Mutating a nanobody against a DUF5655 domain-containing protein

The target was a DUF5655 domain-containing protein from Bacillota, with the sequence: MSERDNKLNIIEQFKILIKSIDKYDRHYYYLDLKNKKKPALIVMQLSHTGNGYINGSYVNTSAYKTTKAGDINIKNLTDAEIIQLIDEAIHNLT

The starting nanobody, numbered sequentially along its chain like the target, was: EVQVVESGGGLVQPGGSLRLSCAASGFSFSINLLAMGWYRQAPGNQHERVAIILYNGAANYPDSVKGRFTISRDNAKNTGYLQMNSLKSEDTAVYYCAAFKRGRPVKDYWGQGTQVTVSS

This is the structural model for those sequences.
């Protein structure tokens, strides 16, 4: 199983998230909001190498390195870290 | 002190079944469990996750074991389980239980492992 496939399996346990795939085979996960204008982007640009990002706008980023845009690269995060960050983002938005 | 202890490993013929147990002490699954998982390592290989179950009961498996392995847990007993059916020689490994406790930071607790050997 690839590094990306391992991450897909973890993320897809959150059934509330809606998946999208771009033309470069990068995976995105969204949460529909009650205001219904636009869904919140939680996980973005998850590529075949296992690079991908959790949107730093929805989680406490103080324990993590962030990109210039403020997002957390998940490539080297543990299963537990990915799970807790996604759970935190969902909690903060709902 | 938090402890996680695996049991239920052993020698089994191909096609057989085993049920692994993962007993945790020192924290409450019903209050603090984020997720728990089963991981395995065969000689010469990296660790592989073979099952994971979230606090809300959602479970997932890699294709290599999907349909053969089932993770479950009993929150009242602070115990997780891995039912392994239709075992193959490539399932031979040391199996580790991991319990992930909610927190900042999230905390991983790992057992010492239990050997599963699938051989005729």
């Amino acid at each position: 199983m690839s590094e990306r496939d391992n991450k897909l399996n973890i993320i897809e346990q959150f059934k509330i998230l809606i998946k999208s795939i771009d033309k470069y085979d990068r995976h995105y996960y969204y949460l529909d909001l009650k205001n219904k204008k636009k869904p919140a982007l939680i996980v973005m640009q998850l590529s075949h190498t296992g690079n991908g990002y959790i949107n730093g706008s929805y989680v406490n980023t103080s324990a993590y390195k962030t990109t210039k845009a403020g997002d957390i690269n998940i490539k080297n995060l543990t299963d537990a870290e990915i799970i807790q960050l996604i759970d935190e983002a969902i909690h903060n938005l709902t | 002190e938090v402890q996680v202890v695996e049991s239920g490993g052993g020698l089994v013929q191909p096609g057989g079944s085993l049920r692994l147990s993962c007993a945790a002490s020192g924290f409450s699954f019903s209050i603090n469990l984020l997720a728990m998982g089963w991981y395995r390592q065969a000689p010469g290989n990296q660790h592989e996750r073979v099952a994971i179950i979230l606090y809300n009961g959602a479970a997932n498996y890699p294709d290599s074991v999907k349909g053969r392995f089932t993770i479950s847990r009993d929150n009242a007993k602070n115990t997780g389980y891995l039912q392994m059916n239709s075992l193959k020689s490539e399932d031979t490994a040391v199996y580790y239980c991991a319990a992930f406790k909610r927190g900042r930071p999230v905390k991983d607790y790992w057992g010492q492992g239990t050997q599963v050997t699938v051989s005729s």

Every structure, and every verdict on whether binding rose, fell or held, came from computation rather than measurement.

Variant 1. We began with Asn60His in the binder's CDR2, where the asparagine lay against target Asn9 and Gln13 and hydrogen-bonded to the Asn9 backbone. The change seemed to help predicted binding, and this variant became the incumbent, the best design so far and the base for further mutations. Histidine kept both neighbors but lost the hydrogen bond, and binder Pro62 left target Met1, so the contacts did not explain the gain.

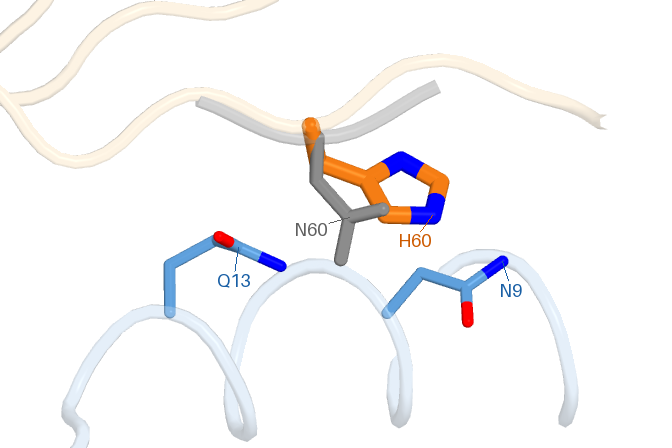
Asn60His beside target Asn9 and Gln13, with the old side chain gray, the new one orange and the target's residues blue. In every panel, a dashed line is a polar contact in that particular model; the description keeps to bonds found in a majority of the models.

Variant 2. Phe100Arg + Arg102Lys altered CDR3, where Phe100 rested on target Asp79, Ala80 and Ile83, and Arg102 formed a salt bridge with target Asp87. With this pair, the binder's affinity was predicted to fall steeply, and the incumbent stayed. The variant could not be placed reliably on the target. Lysine preserved the charge at 102, which made trading an aromatic ring for a charge at 100 the likelier cause, though neither mutation was tested alone.

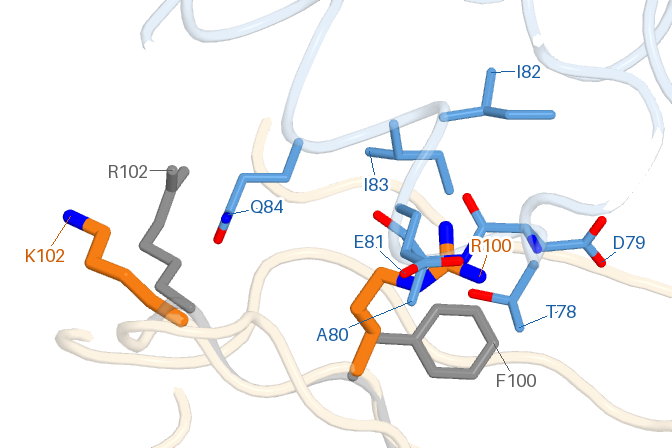
Phe100Arg + Arg102Lys, laid onto the earlier design's pose, beside target residues Thr78 through Gln84.

Variant 3. Next came Ala59Thr + His60Asn + Asp108Glu. In CDR2, Ala59 grazed target Gln13 and His60 lay against Asn9 and Gln13, while Asp108 in CDR3 had no lasting partner. Set against the incumbent, this variant was predicted to outperform it by far, and it took over. Positions 59 and 60 kept the same neighbors, but Glu108 now hydrogen-bonded to target Thr78 and nestled against Thr78 and Ala80. Glutamate's extra methylene plausibly supplied the reach, although this comparison could not apportion the credit.

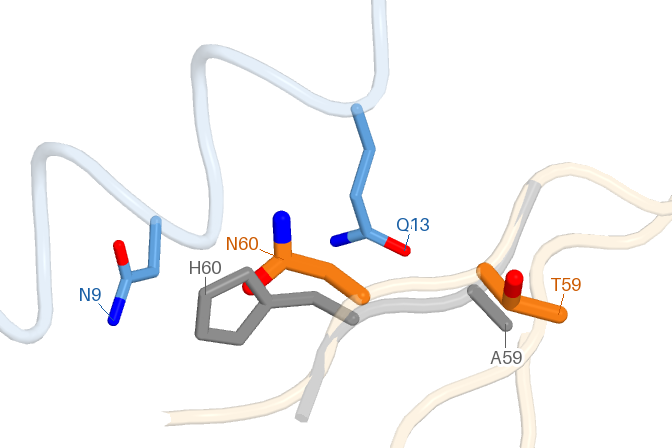
His60Asn and Ala59Thr beside target Asn9 and Gln13.

Variant 4. Phe100Leu replaced the CDR3 ring that, in the incumbent, sat on target Ala80. This binder was expected to bind far less avidly and was dropped. No dependable model of its complex emerged. Alanine's small side chain leaves a helix surface open, and a broad, flat ring probably covered that patch as a smaller, branched leucine could not.

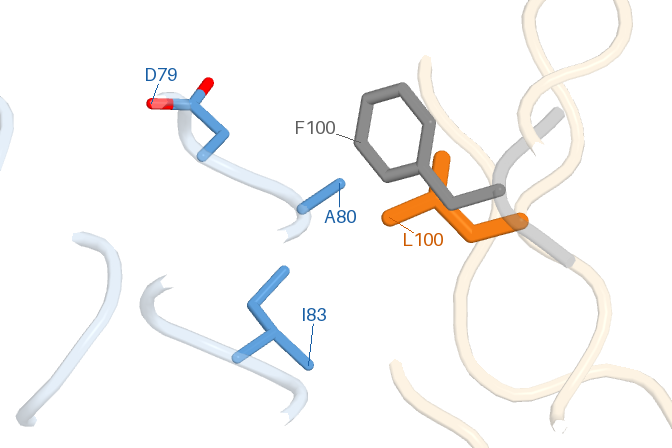
Phe100Leu beside target Asp79, Ala80 and Ile83.

Variant 5. Arg104Ser removed a CDR3 side chain that touched the target's own Asn60 and formed a salt bridge with its Glu88. Modelled binding remained comparable, and the incumbent was kept. Serine found no lasting partner, while binder Leu34 picked up target Asp87. The salt bridge was apparently worth little overall, as is common for ion pairs exposed to water.

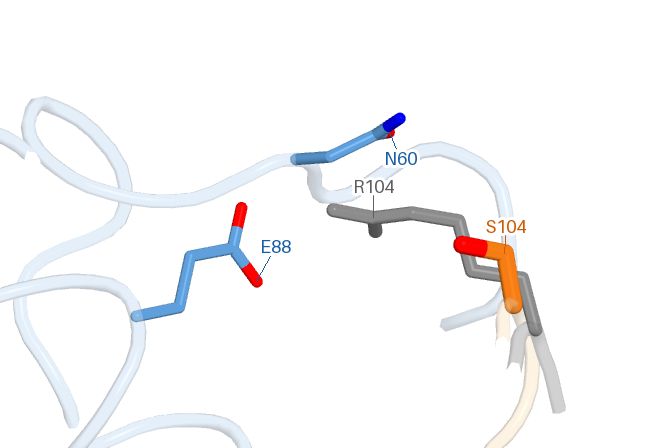
Arg104Ser with target Asn60 and Glu88.

Variant 6. Leu54Gly + Arg102Asn changed a CDR2 leucine lodged among target Gln13, Phe14 and Ile83, and the CDR3 arginine paired with target Asp87. For this variant, computed affinity declined sharply, and it was discarded. Its position on the target was uncertain. Losing either the hydrophobic side chain or the salt bridge could have been responsible, and glycine may also have loosened the loop.

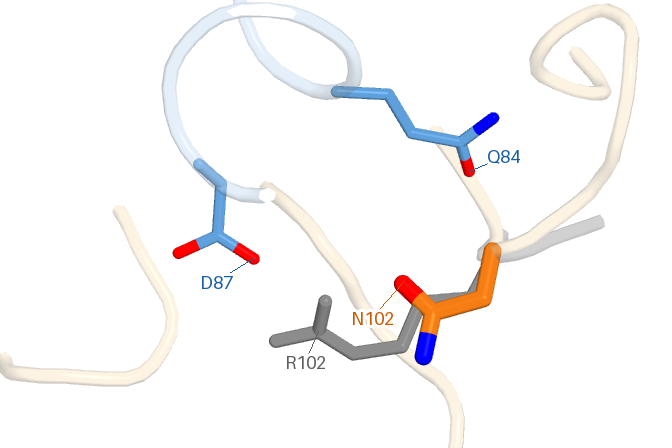
Arg102Asn, laid onto the earlier design's pose, near target Gln84 and Asp87.

Variant 7. Ala58Gln + Gly103Lys enlarged two small residues: Ala58 in CDR2, which brushed target Gln13, and Gly103 in CDR3, whose backbone hydrogen-bonded to target Gln84. The change seemed to do little to predicted binding and was not kept. Gln58 only skimmed target Gln13, Phe14 and Lys15, while binder Arg49 and Asn60 gained hydrogen bonds to target Asn9. Lys103 retained the bond to Gln84, presumably because a backbone contact asks little of the side chain.

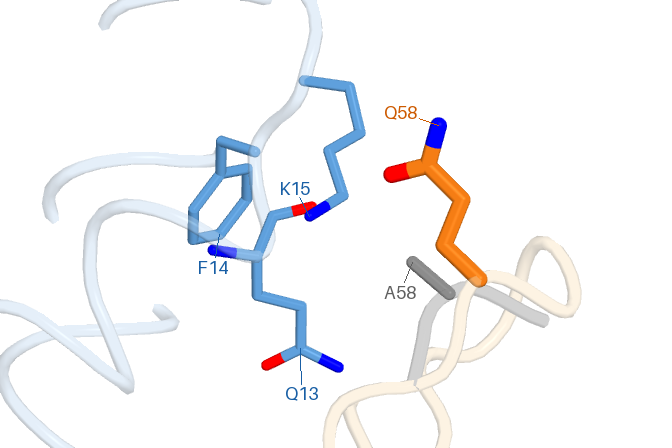
Ala58Gln beside target Gln13, Phe14 and Lys15.

Variant 8. Phe100Tyr added a hydroxyl to the ring over target Ala80. With tyrosine there, affinity was predicted to fall a long way, so phenylalanine stayed. The ring still met Ala80. Binder Val106 lost target Glu81, while binder Ala58 and Thr59 gained contacts with target Gln13. These shifts did not clearly explain so large a loss, but the site may have had no good place for a polar hydroxyl.

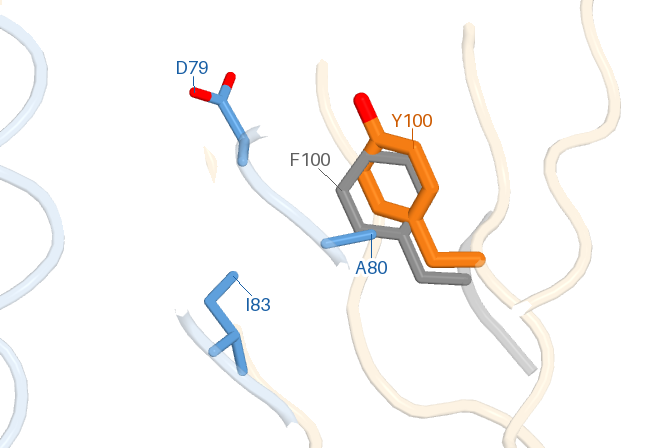
Phe100Tyr beside target Asp79, Ala80 and Ile83.

Variant 9. Ser30Arg + Leu54Ile + Ala58Ser involved a CDR1 serine with no regular target contact, the leucine against target Gln13, Phe14 and Ile83, and the alanine grazing Gln13. In predicted binding, the set roughly matched the incumbent, which remained in place. Arg30 found no partner, Ile54 kept leucine's neighbors, Ser58 hydrogen-bonded to the Gln13 backbone, and binder Tyr55 reached target Phe14. Either each mutation mattered little, or gains and losses cancelled.

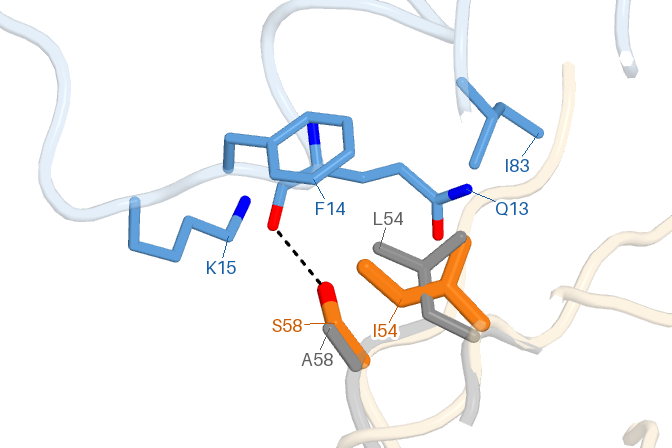
Leu54Ile and Ala58Ser among target Gln13, Phe14, Lys15 and Ile83.

Variant 10. Ile52Arg put a long, charged side chain where a CDR2 isoleucine leaned on target Ile10. This binder was expected to hold the target much less avidly than the incumbent and was set aside. Arg52 made a hydrogen bond to target Gln13 and a salt bridge to Asp79. In the binder's framework, however, Tyr39 lost its hydrogen bond to Asp79, and Arg49 lost both the target's Asn6 backbone and Ile10. The new polar contacts apparently displaced a more valuable arrangement.

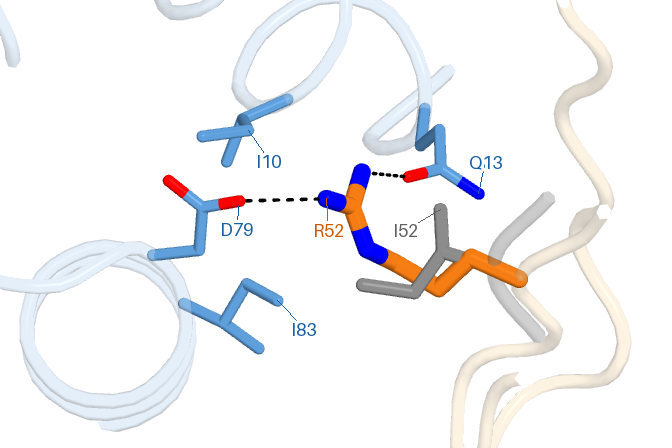
Ile52Arg among target Ile10, Gln13, Asp79 and Ile83.

Variant 11. Met36Leu + Leu54Ile combined a CDR1 position that made no lasting target contact with the leucine touching target Gln13, Phe14 and Ile83. Modelled binding deteriorated greatly, and the incumbent stood. Leu36 remained out of contact, Ile54 kept the same neighbors, and binder Tyr55 and Ala58 settled against target Phe14 and Gln13, respectively. The contacts offered no explanation. Since Ile54 had been tolerated in variant 9, one possibility was that Leu36 disturbed the nanobody's internal packing.

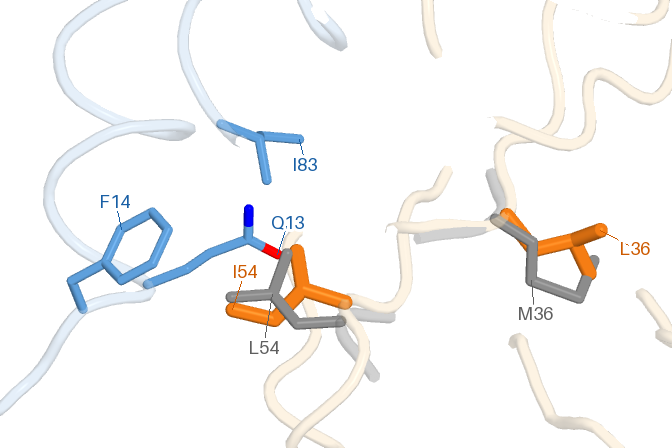
Leu54Ile and Met36Leu with target Gln13, Phe14 and Ile83.

Variant 12. Ala35Phe + Leu54Ile + Ala58Thr changed that same leucine and two alanines at the edge of contact, Ala35 of CDR1 near target Ile83 and Ala58 near target Gln13. Computed affinity declined steeply, and none of the three was kept. The binder had no trustworthy placement. A phenyl ring in an alanine's space might have crowded Ile83, although the other mutations could have contributed.

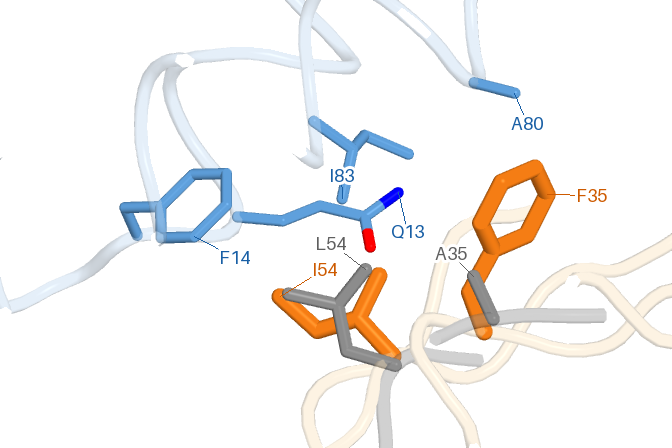
Leu54Ile and Ala35Phe with target Gln13, Phe14, Ala80 and Ile83.

Variant 13. Asn32Ser + Thr59Ala changed a CDR1 residue without a steady partner and reverted the threonine that skimmed target Gln13. The pair seemed to make little difference to predicted binding, and the incumbent stayed. Neither position changed its contacts, though binder Asn60 regained its hydrogen bond to the target's Asn9 backbone. Thr59 therefore looked dispensable, pointing to Glu108 as the likely source of the gain in variant 3.

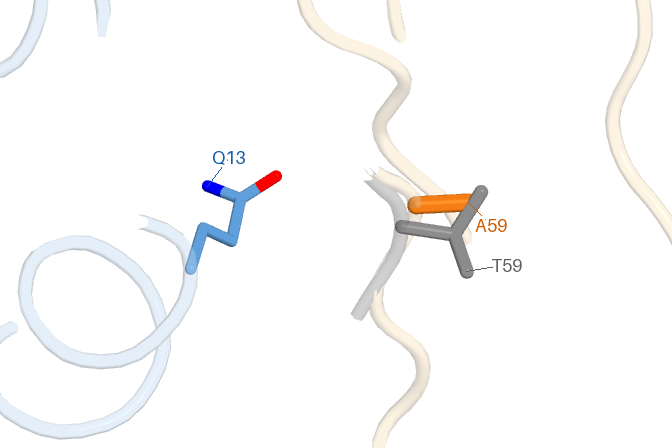
Thr59Ala beside target Gln13.

Variant 14. Tyr55Glu replaced a CDR2 tyrosine that lay against target Asp87 and hydrogen-bonded to it. With glutamate there, affinity was predicted to hold about steady, and the mutation was not adopted. Glu55 made no lasting contact, while binder Leu34 reached Asp87 and binder Asn60 bonded to the target's Asn9 backbone. The tyrosine's contacts were apparently expendable, and the new carboxylate may have avoided Asp87 by facing the solvent.

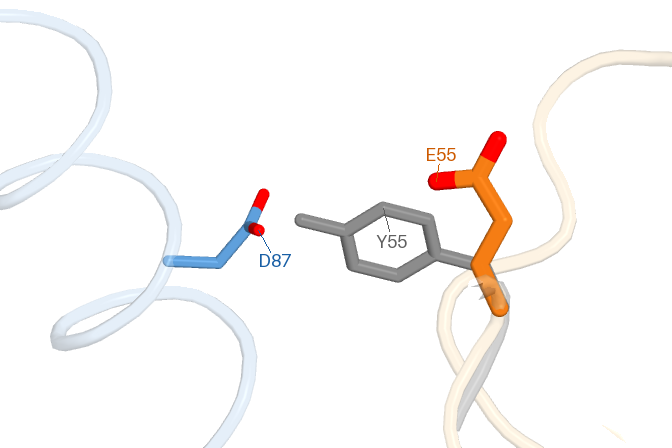
Tyr55Glu near target Asp87.

Variant 15. Ile52Ser put a small, polar residue in place of the isoleucine touching target Ile10. This binder was expected to bind far less avidly than the incumbent and went no further. Its bound arrangement could not be settled. With both arginine and serine faring badly, position 52 appeared to need a hydrophobic side chain that filled the space beside Ile10.

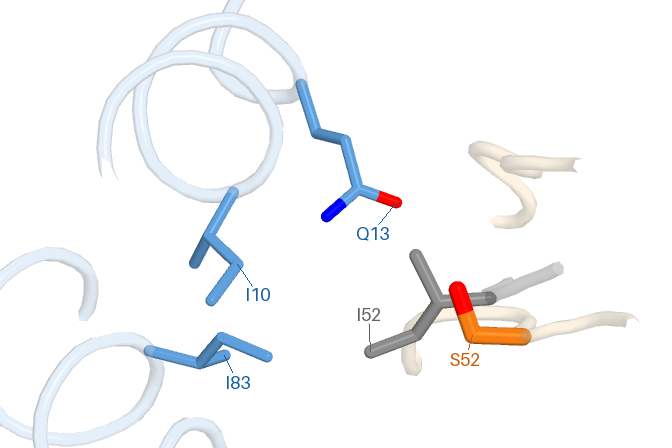
Ile52Ser with target Ile10, Gln13 and Ile83.

Variant 16. Ala58Ser + Arg104Ser changed the alanine grazing target Gln13 and the arginine that met target Asn60 and Glu88. Modelled binding improved, and this variant became the incumbent. Ser58 hydrogen-bonded to Gln13 through its own backbone and also engaged the Gln13 backbone, while Ser104 had no regular partner. Because Arg104Ser alone had been neutral, the small hydroxyl-bearing residue at 58 was the likely contributor. It had brought no net gain in variant 9, however, so its benefit seemed to depend on the accompanying mutations.

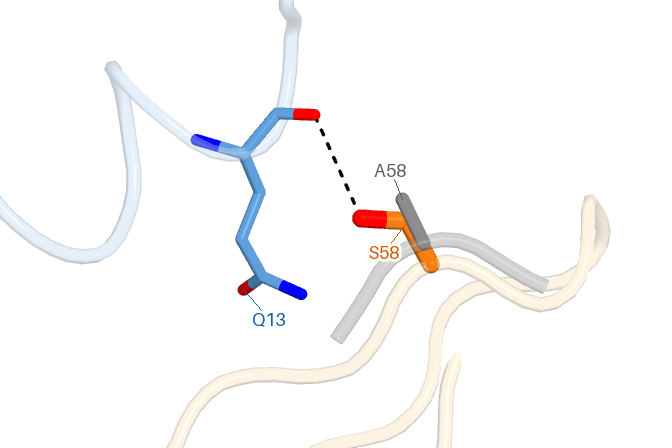
Ala58Ser beside target Gln13.

Variant 17. Tyr55Lys + Val106Trp + Glu108Val altered the tyrosine on target Asp87, the CDR3 valine against target Ala80, Glu81 and Gln84, and the glutamate on target Thr78 and Ala80. Against the new incumbent, the set was predicted to underperform badly and was rejected. No reliable complex was obtained. Position 55 had already tolerated a different charged residue, so suspicion fell mainly on tryptophan's bulk against the helix and on the loss of glutamate's hydrogen bond.

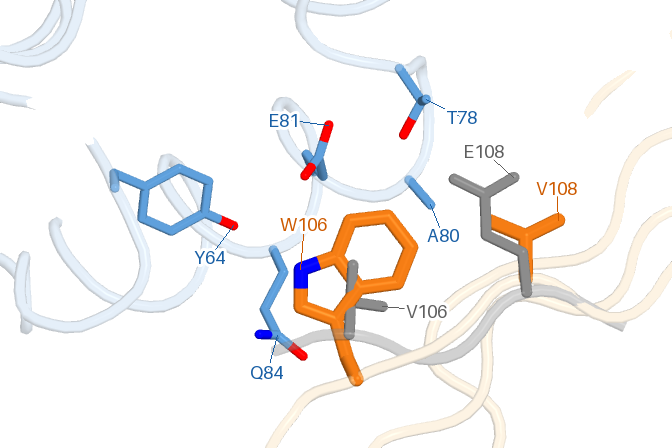
Val106Trp and Glu108Val, laid onto the earlier design's pose, near target Tyr64, Thr78, Ala80, Glu81 and Gln84.

Variant 18. Ser58Ile + Glu108Thr replaced the serine hydrogen-bonded to target Gln13 and the glutamate that reached target Thr78 and Ala80. For this variant, computed affinity declined, and the incumbent held. Ile58 kept the bond from its own backbone and lay against target Gln13 and Lys15, but lost the bond to the Gln13 backbone. Thr108 gave up Thr78 and only brushed Ala80. Either loss could have outweighed the bond that binder Asn60 regained with target Asn9.

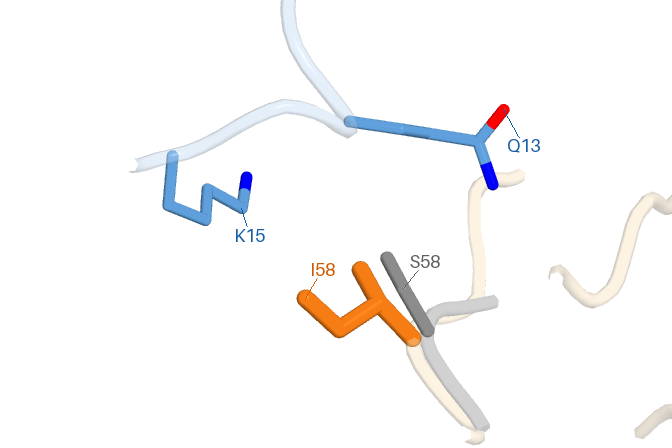
Ser58Ile beside target Gln13 and Lys15.

Variant 19. Leu34Ile + Arg102Ile + Gly103Tyr changed the CDR1 leucine on target Ile83 and Gln84, the arginine paired with target Asp87, and the glycine whose backbone bonded to Gln84. Predicted binding deteriorated severely, and the variant was dropped. The binder could not be positioned with any certainty. The missing positive charge, altered branching at 34 and a bulky ring at 103 were all plausible causes that this variant could not separate.

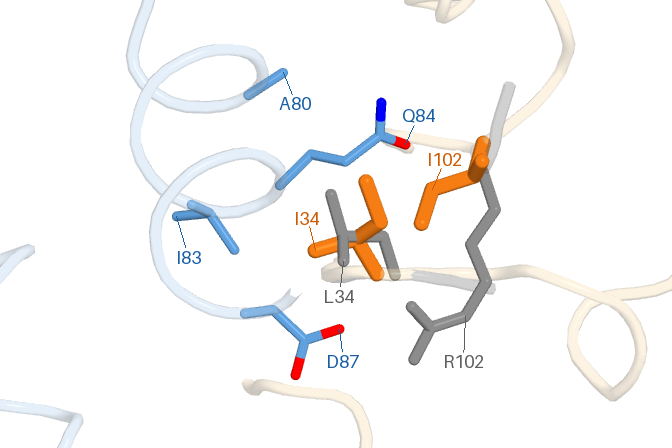
Leu34Ile and Arg102Ile, laid onto the earlier design's pose, near target Ala80, Ile83, Gln84 and Asp87.

The best design overall was variant 16, which differed from the start by Ala58Ser + Ala59Thr + Arg104Ser + Asp108Glu. It was predicted to bind far better than the starting nanobody, and its interface was modelled with confidence.

Its sequence was: EVQVVESGGGLVQPGGSLRLSCAASGFSFSINLLAMGWYRQAPGNQHERVAIILYNGSTNYPDSVKGRFTISRDNAKNTGYLQMNSLKSEDTAVYYCAAFKRGSPVKEYWGQGTQVTVSS

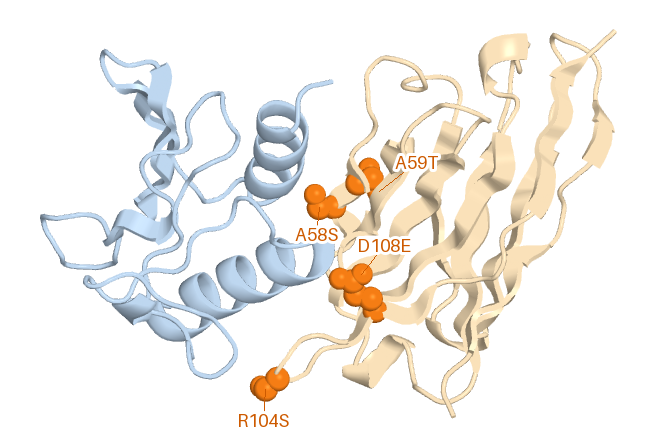
The whole final complex, with the target pale blue, the binder pale orange and the side chains that differ from the start as orange spheres.

The predictions favored a binder that spanned two helical stretches of the target, Asn6 to Gln13 and Asp79 to Asp87, with well-fitted hydrophobic side chains. The clearest preferences were phenylalanine at 100, over target Asp79 and Ala80, where neither leucine nor tyrosine would do, and isoleucine at 52, against target Ile10. Binder Leu34, Leu54 and Val106 completed this surface with medium-sized aliphatic side chains, although they were only ever mutated alongside other residues.

Around that center, the predictions favored polar groups of suitable reach: a long glutamate at 108 for target Thr78 and a small serine at 58 for target Gln13, both inferred from combined mutations. They also supported keeping framework Tyr39 and Arg49 on target Asp79, the backbone of position 103 on Gln84, and probably Arg102 on Asp87. Binder Tyr55, Thr59 and Arg104 could be replaced at little predicted cost. The changes to avoid were polar or charged residues at 52 or 100, a smaller side chain at 100, new contacts that displaced the framework's own and, more tentatively, large rings at 35 or 106, glycine at 54 and replacement of Met36.